# A nanobody against a helix-turn-helix protein

The target is a helix-turn-helix domain-containing protein from Bacillota.

Target sequence: MRLSEEDKKCIKILYRNGLNVKETEKLLNNDFSKDAIKKHIYRHLNEFRNEHIINISLNKNKLKKEFKNIIKNNF

Starting nanobody, numbered sequentially along the chain: QVQLQESGGGLVEAGGSLRLSCLGSGLISSLLLVGWFRQAPGKEREFVASIFVGSGGTNYADSVKGRFTISRDNAKNTVYLQMSSLKPEDTAVYYCAGRDGIFDKVWGQGTQVTVSS

This is the structural model for those sequences.
Amino acid sequence: MRLSEEDKKCIKILYRNGLNVKETEKLLNNDFSKDAIKKHIYRHLNEFRNEHIINISLNKNKLKKEFKNIIKNNF
Amino acid sequence: QVQLQESGGGLVEAGGSLRLSCLGSGLISSLLLVGWFRQAPGKEREFVASIFVGSGGTNYADSVKGRFTISRDNAKNTVYLQMSSLKPEDTAVYYCAGRDGIFDKVWGQGTQVTVSS
Repeated sequence: MRLSEEDKKCIKILYRNGLNVKETEKLLNNDFSKDAIKKHIYRHLNEFRNEHIINISLNKNKLKKEFKNIIKNNF
Repeated sequence: QVQLQESGGGLVEAGGSLRLSCLGSGLISSLLLVGWFRQAPGKEREFVASIFVGSGGTNYADSVKGRFTISRDNAKNTVYLQMSSLKPEDTAVYYCAGRDGIFDKVWGQGTQVTVSS
């Protein structure tokens, strides 16, 4: 399945916030393979790799909390 | 930060239809997801519907499934809630809401929907 431009924008936002491929797949709520998301990150989002790593380390607990809220439709 | 503005509320007879609009002051496509909530007098605000901006994936509360449709129009920078088969219990203030990234929530000011029997 081909990623839309909107999918690519969401993957970029989520990657920069520190979400991994599994979490990103779940939030996109699509039948994408994780491979398509992984390839997009590897090929196009390398400039955000340091921001991704920093946000994991700074925001880990908040990220887990908000991820759970969003997947349960709790906004 | 994107700001959200609802419109399209009003008075409608039971069984009728109404379309709510949620216009962004900045690009709605920069939000992770957009949704609709409602609050009836004396009740807590409840989830109605949501749409993921990237995937277009939708989710609905059981009470509105099959009657309401959430959609978006990126060219008009607007998210819609098409309401059909309206019931008096759908009477509420309807709020548009969005997630600006994972952490930030934004809310509109609300639009009143009143369904007469």

Every structure and outcome here is predicted by a model rather than measured in an experiment.

## The binder's three CDR loops

Q: Is R99Y+G101L, in CDR3, an upgrade?

A: No, it is a predicted downgrade. The loop trades a positive charge for an aromatic ring and gains a leucine, but neither this variant nor the start docks convincingly, so contacts cannot explain the result.

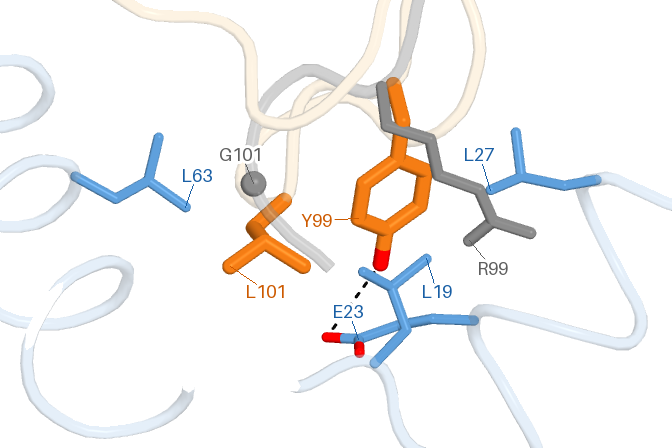
R99Y+G101L with the old binder overlaid on the new pose, showing old side chains in gray, new ones in orange, and target L19, E23, L27 and L63 in blue. Here and below, any dashes link polar atoms that lie close in one sampled model; the discussion ignores those that don't recur across predictions.

Q: What impact does F52Y+G54I, in CDR2, have on binding strength?

A: Predicted binding strength decreases. One replacement adds a hydroxyl and the other puts a branched side chain on a flexible glycine site. With no reliable placement, the cause stays open.

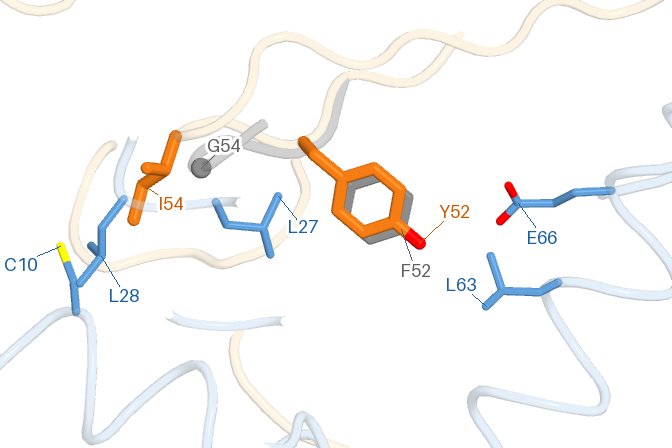
F52Y+G54I near target C10, L27, L28, L63 and E66, with the old binder overlaid.

Q: So if we introduce L33V+G101T, in CDR1 and CDR3, does binding go down?

A: Yes, it is expected to drop. Both new side chains branch close to the backbone, which can restrict a loop, but the complex is too uncertain to show whether that matters.

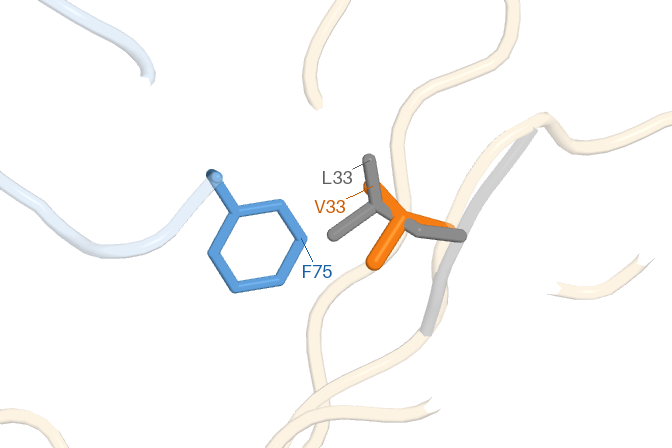
L33V beside target F75, with the old binder overlaid.

Q: Does S55L+K105M, in CDR2 and CDR3, weaken binding?

A: Yes, in the prediction it does. Two polar residues become hydrophobic, and the binder still has no well-defined seat on the target.

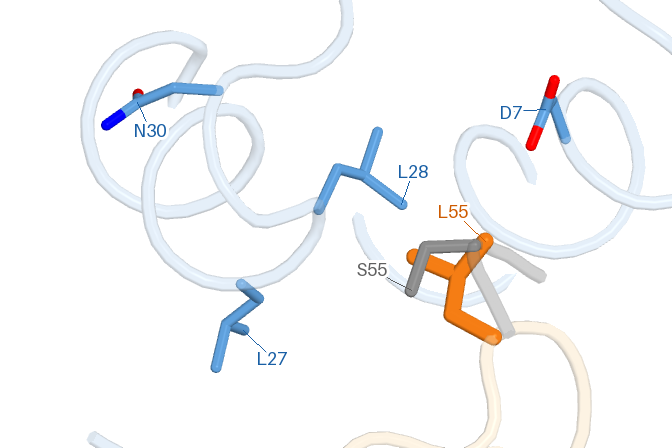
S55L among target D7, L27, L28 and N30.

Q: Compare G35Y+G54H, in CDR1 and CDR2, with the best design so far: which binds more tightly?

A: The best design so far, still the starting sequence, is predicted to. Two glycines give way to rings, with no trustworthy contacts to interpret.

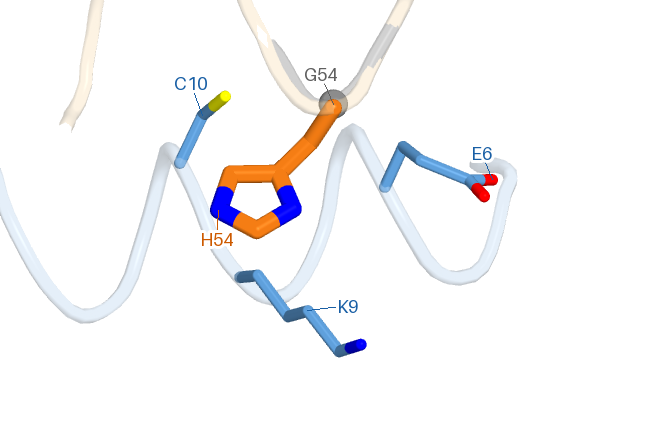
G54H near target E6, K9 and C10, with the old binder overlaid.

## The target's two ends

Q: Is L33K+G54R, in CDR1 and CDR2, an upgrade?

A: Yes, a large predicted upgrade, and both replacements carry forward. The binder now docks credibly. Its K33 hydrogen-bonds to target N73 and the backbone of I70 while resting against I70 and F75. Its R54 lies along target E6, C10 and L28. Long side chains with polar tips plausibly suit these mixed polar and hydrophobic patches, though the credit cannot be divided.

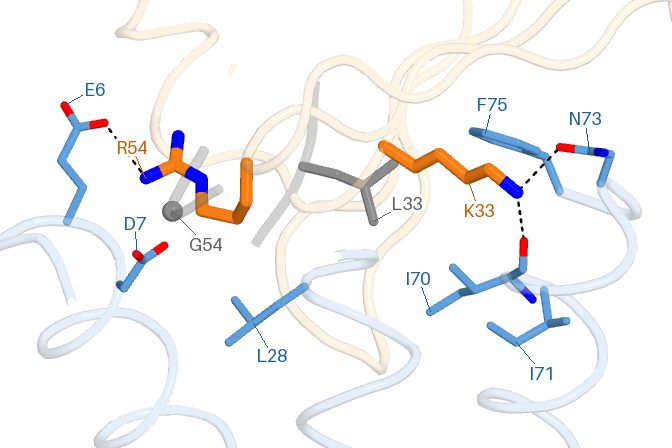
L33K+G54R with target E6, D7, L28, I70, N73 and F75.

Q: How does F52P+R99K affect binding strength?

A: Predicted binding strength decreases sharply. Beforehand, binder F52 covers target L27 and N29, while binder R99 forms a salt bridge with target E66 and leans on I70 and F75. Afterwards, the docking is unreliable. Proline removes a ring and constrains the backbone, and lysine keeps the charge but lacks arginine's flat tip. Either could be responsible.

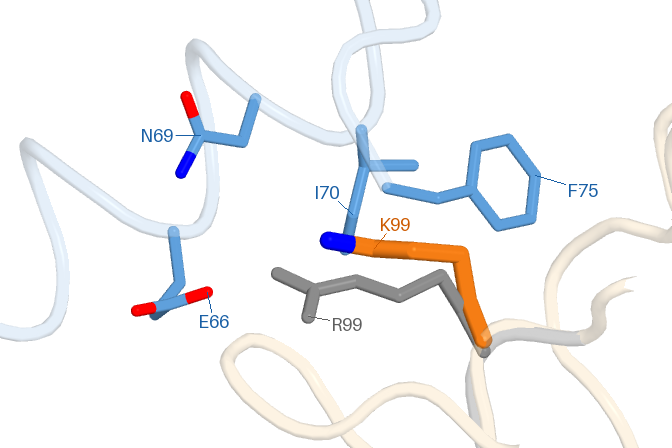
R99K laid onto the earlier pose, beside target E66, N69, I70 and F75.

## The target's helical surface and neighboring loops

Q: If we introduce S29L+G101K, in CDR1 and CDR3, does binding go down?

A: Yes, modelled binding drops. Binder position 29 only grazes target E6 either way. K101 reaches target I13, where glycine merely brushed I70, but binder R54, S55 and K105 lose their packing against target L28, N29 and F75, respectively. Those losses may outweigh the local gain.

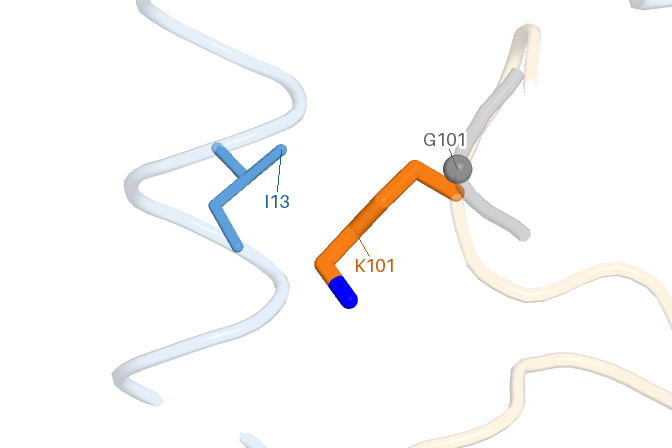
G101K beside target I13.

Q: Does F52Q+I102L weaken binding?

A: Yes, it is predicted to weaken it greatly. In CDR3, I102 nestles among target N17, L19, L63, E66 and F67, whereas the variant has no dependable placement. Leucine's different branching could matter, but so could losing the aromatic ring at binder position 52.

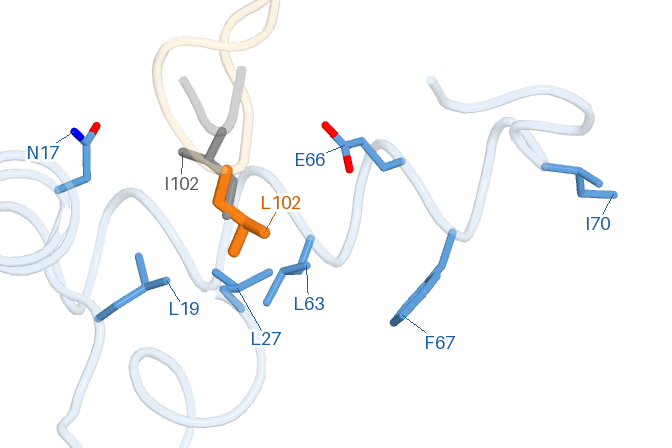
I102L among target N17, L19, L63, E66 and F67.

Q: Which binds more tightly, the CDR2 variant S50T+F52I or the best design so far?

A: The best design so far does, by prediction. T50 contacts target F75 but gives up serine's hydrogen bond to N73. I52 keeps target L27 and loses N29. Elsewhere, binder K33 trades its bond to target N73 for bonds to the K72 and N74 backbones, binder N59 meets target N73, and binder S55 loses its packing and backbone bond with target N29. The earlier arrangement seems to fit these target loops better.

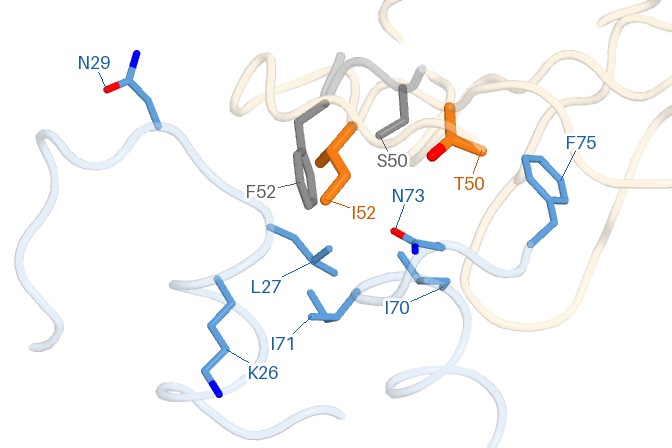
S50T+F52I with target L27, N29, N73 and F75.

Q: Is R99K+G101N an upgrade?

A: No, a steep predicted downgrade. Binder R99 pairs with target E66 and binder G101 skims target I70, but the variant cannot be placed with confidence. Lysine at 99 now appears in two poor variants, suggesting that charge alone cannot stand in for arginine, although neither isolates it.

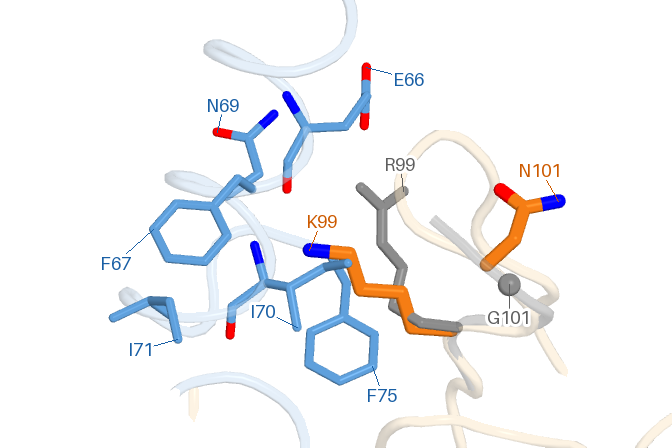
R99K+G101N laid onto the earlier pose, near target E66, F67, I70 and F75.

Q: What does L32Y+S55P, in CDR1 and CDR2, do to binding strength?

A: Computed binding strength falls heavily. Binder L32 sits against target L14, while binder S55 hydrogen-bonds to target N29 at both backbone and side chain and also touches N30. The variant loses a clear binding mode. Tyrosine may crowd the first site, and proline cannot donate hydrogen bonds at the second.

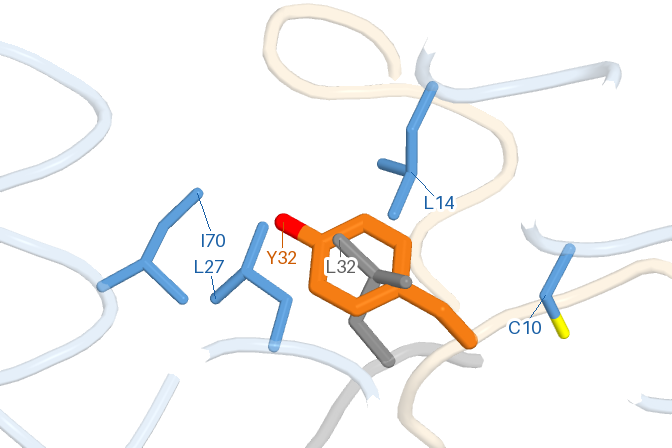
L32Y among target C10, L14, L27 and I70.

## CDR3 and the surrounding loop positions

Q: So if we introduce R99Y+G101L now, with K33 and R54 in place, does binding go down?

A: No, predicted binding goes up, and both replacements are kept. Y99 exchanges the salt bridge to target E66 for a hydrogen bond and lies against E66, I70 and F75. L101 covers target C10 and I13, a hydrophobic patch that glycine has no side chain to reach.

Binder L32 gains target L27, binder F103 gains target L14, and binder R54 bonds to target S4, although binder I102 loses its packing with target N17, L19 and L63. This same pair is a predicted downgrade in the starting design, so its value probably depends on K33 and R54 first settling the binder in place.

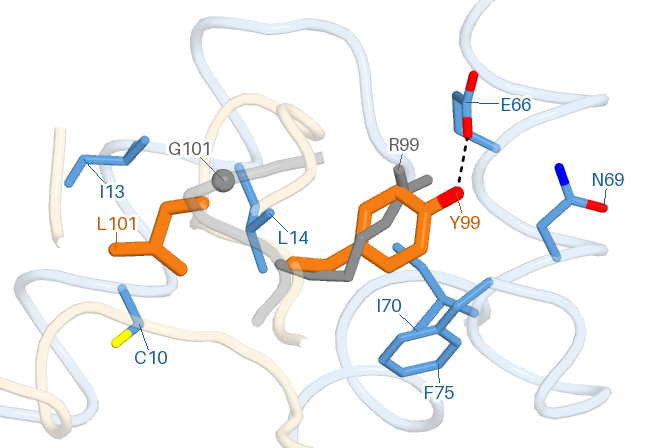
R99Y+G101L with target C10, I13, L14, E66, I70 and F75.

Q: Does N59S+L101G weaken binding?

A: Yes, severely, according to the model. In CDR2, N59 hardly reaches target N73, whereas binder L101 covers target C10 and I13. The variant's placement is doubtful. Losing leucine looks the likelier cause, though glycine is tolerated alongside R99 and the two replacements are not tested apart.

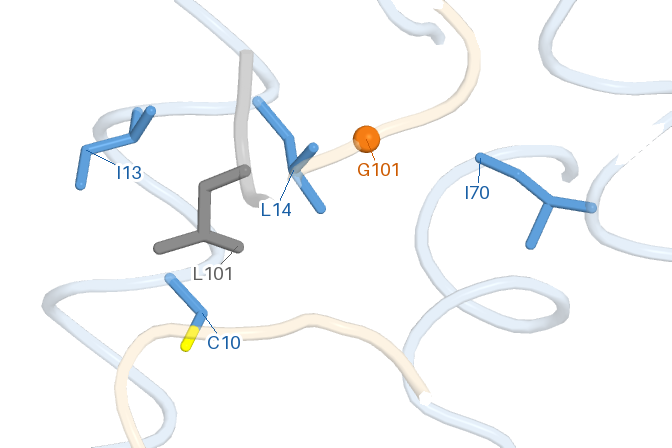
L101G laid onto the earlier pose, near target C10, I13, L14 and I70.

Q: Compare G57R+F103R with the best design so far: which holds the target more tightly?

A: The best design so far, by a wide predicted margin. In CDR2, G57 only brushes target N29, but in CDR3, F103 sits among target L14, L19, L27, L63, E66 and I70. The variant finds no convincing fit. Burying a charge in that largely hydrophobic pocket is probably costly.

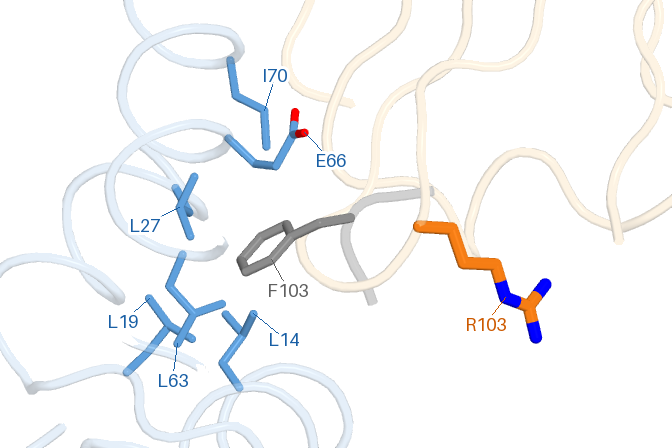
F103R laid onto the earlier pose, among target L14, L19, L27, L63, E66 and I70.

Q: Is G57K+I102D an upgrade?

A: Yes, a predicted upgrade, and the pair carries forward. By this stage, binder I102 only skims target I13, N17 and K62. D102 hydrogen-bonds to target N17 and, through its own backbone, to K62, suggesting that this spot now suits a polar residue.

K57 stays peripheral, grazing target N29 and D31. Binder R54 gains a salt bridge with target E6 and the backbone of binder L101 bonds to target N17, while binder S55 loses a bond to target N29. The contacts point toward D102, but no variant separates it from K57.

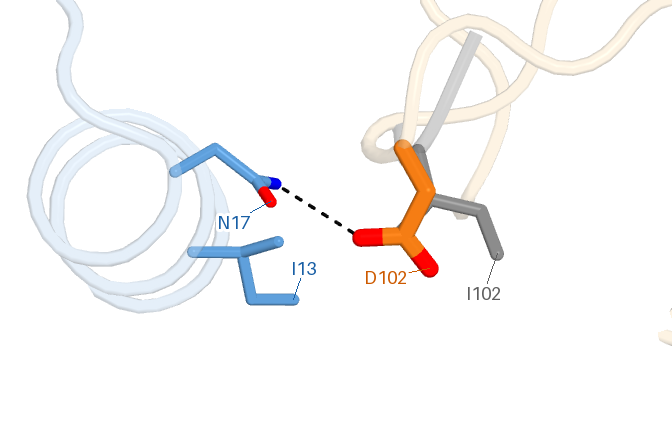
I102D beside target I13 and N17.

Q: What is the impact of S50Q+L101P on binding strength?

A: Expected binding strength decreases greatly. Binder S50 bonds to target N73, and binder L101 covers target C10, I13 and L14 while its backbone bonds to N17. The variant has no secure docking. Glutamine may be too long for serine's place, and proline may distort CDR3.

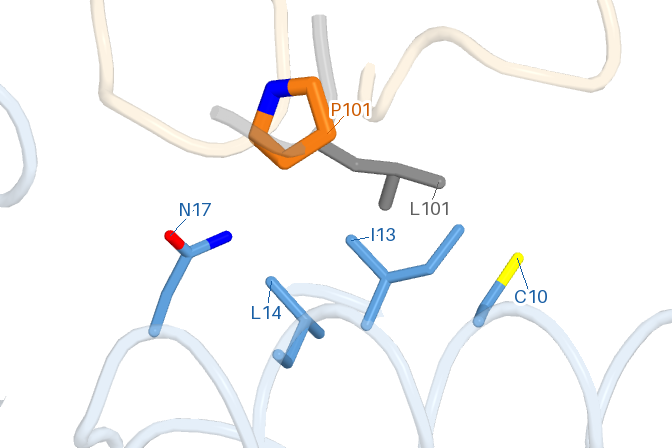
L101P laid onto the earlier pose, near target C10, I13, L14 and N17.

Q: If we introduce L32A+L101A, does binding go down?

A: Yes, predicted binding drops a long way. Together, these binder leucines cover target C10, I13, L14 and L27, and with both trimmed the complex becomes uncertain. Alanine is presumably too short to fill that hydrophobic surface.

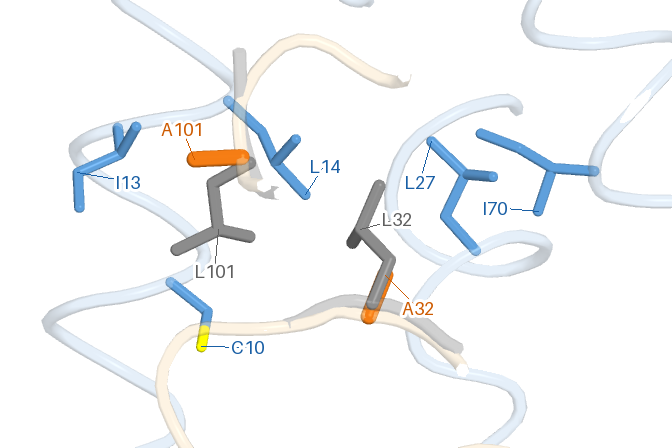
L32A+L101A laid onto the earlier pose, near target C10, I13, L14, L27 and I70.

Q: Does S55K+L101Y weaken binding?

A: Yes, it is predicted to. K55 forms salt bridges with target D7 and D31 but gives up the hydrogen bonds to N29 and N30. Y101 keeps leucine's target partners. Binder L32 trades target L14 for I70 and binder F103 adds target F67, while binder F52 loses target N29 and binder R54 loses its salt bridge to target E6. The new charge pairs apparently fail to repay the rearrangement.

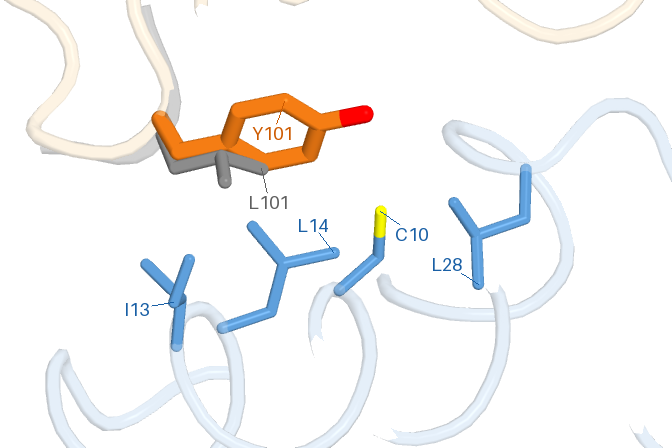
L101Y beside target C10, I13, L14 and L28.

## The whole interface

The best design overall carries L33K+G54R+G57K+R99Y+G101L+I102D. It is predicted to bind far better than the start, with moderate confidence in the modelled interface.

Final sequence: QVQLQESGGGLVEAGGSLRLSCLGSGLISSLLKVGWFRQAPGKEREFVASIFVRSGKTNYADSVKGRFTISRDNAKNTVYLQMSSLKPEDTAVYYCAGYDLDFDKVWGQGTQVTVSS

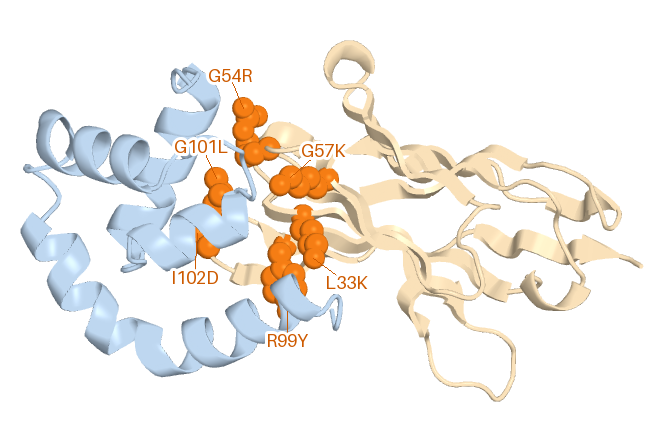
The whole final complex, with the target in pale blue, the binder in pale orange and side chains that differ from the start as orange spheres.

The predictions favor a hydrophobic center: binder F103 in the pocket lined by target L14, L19, L27, L63 and I70, leucines at binder positions 32 and 101 over the surface around target L14, and binder F52 against target L27. Tyrosine suits binder position 99, where it bonds to target E66 and covers I70 and F75.

Around that center, they favor polar side chains of the right reach. Binder K33 and the small S50 bond to target N73, while framework residues F37, F47 and W107 cradle the same target tail. Binder R54 pairs with target E6 and D7, and binder S55 fits the target loop at N29 and N30. Binder D102 and D104 engage target N17 and K62.

The predictions disfavor variants with a charge at binder position 103, shortened leucines at 32 and 101, a nonaromatic residue at 52, lysine at 99, or proline at 52, 55 or 101. Since the replacements come in pairs, each preference is an inference. Taken together, they favor keeping the hydrophobic center filled and adding polar contacts where they disturb it least.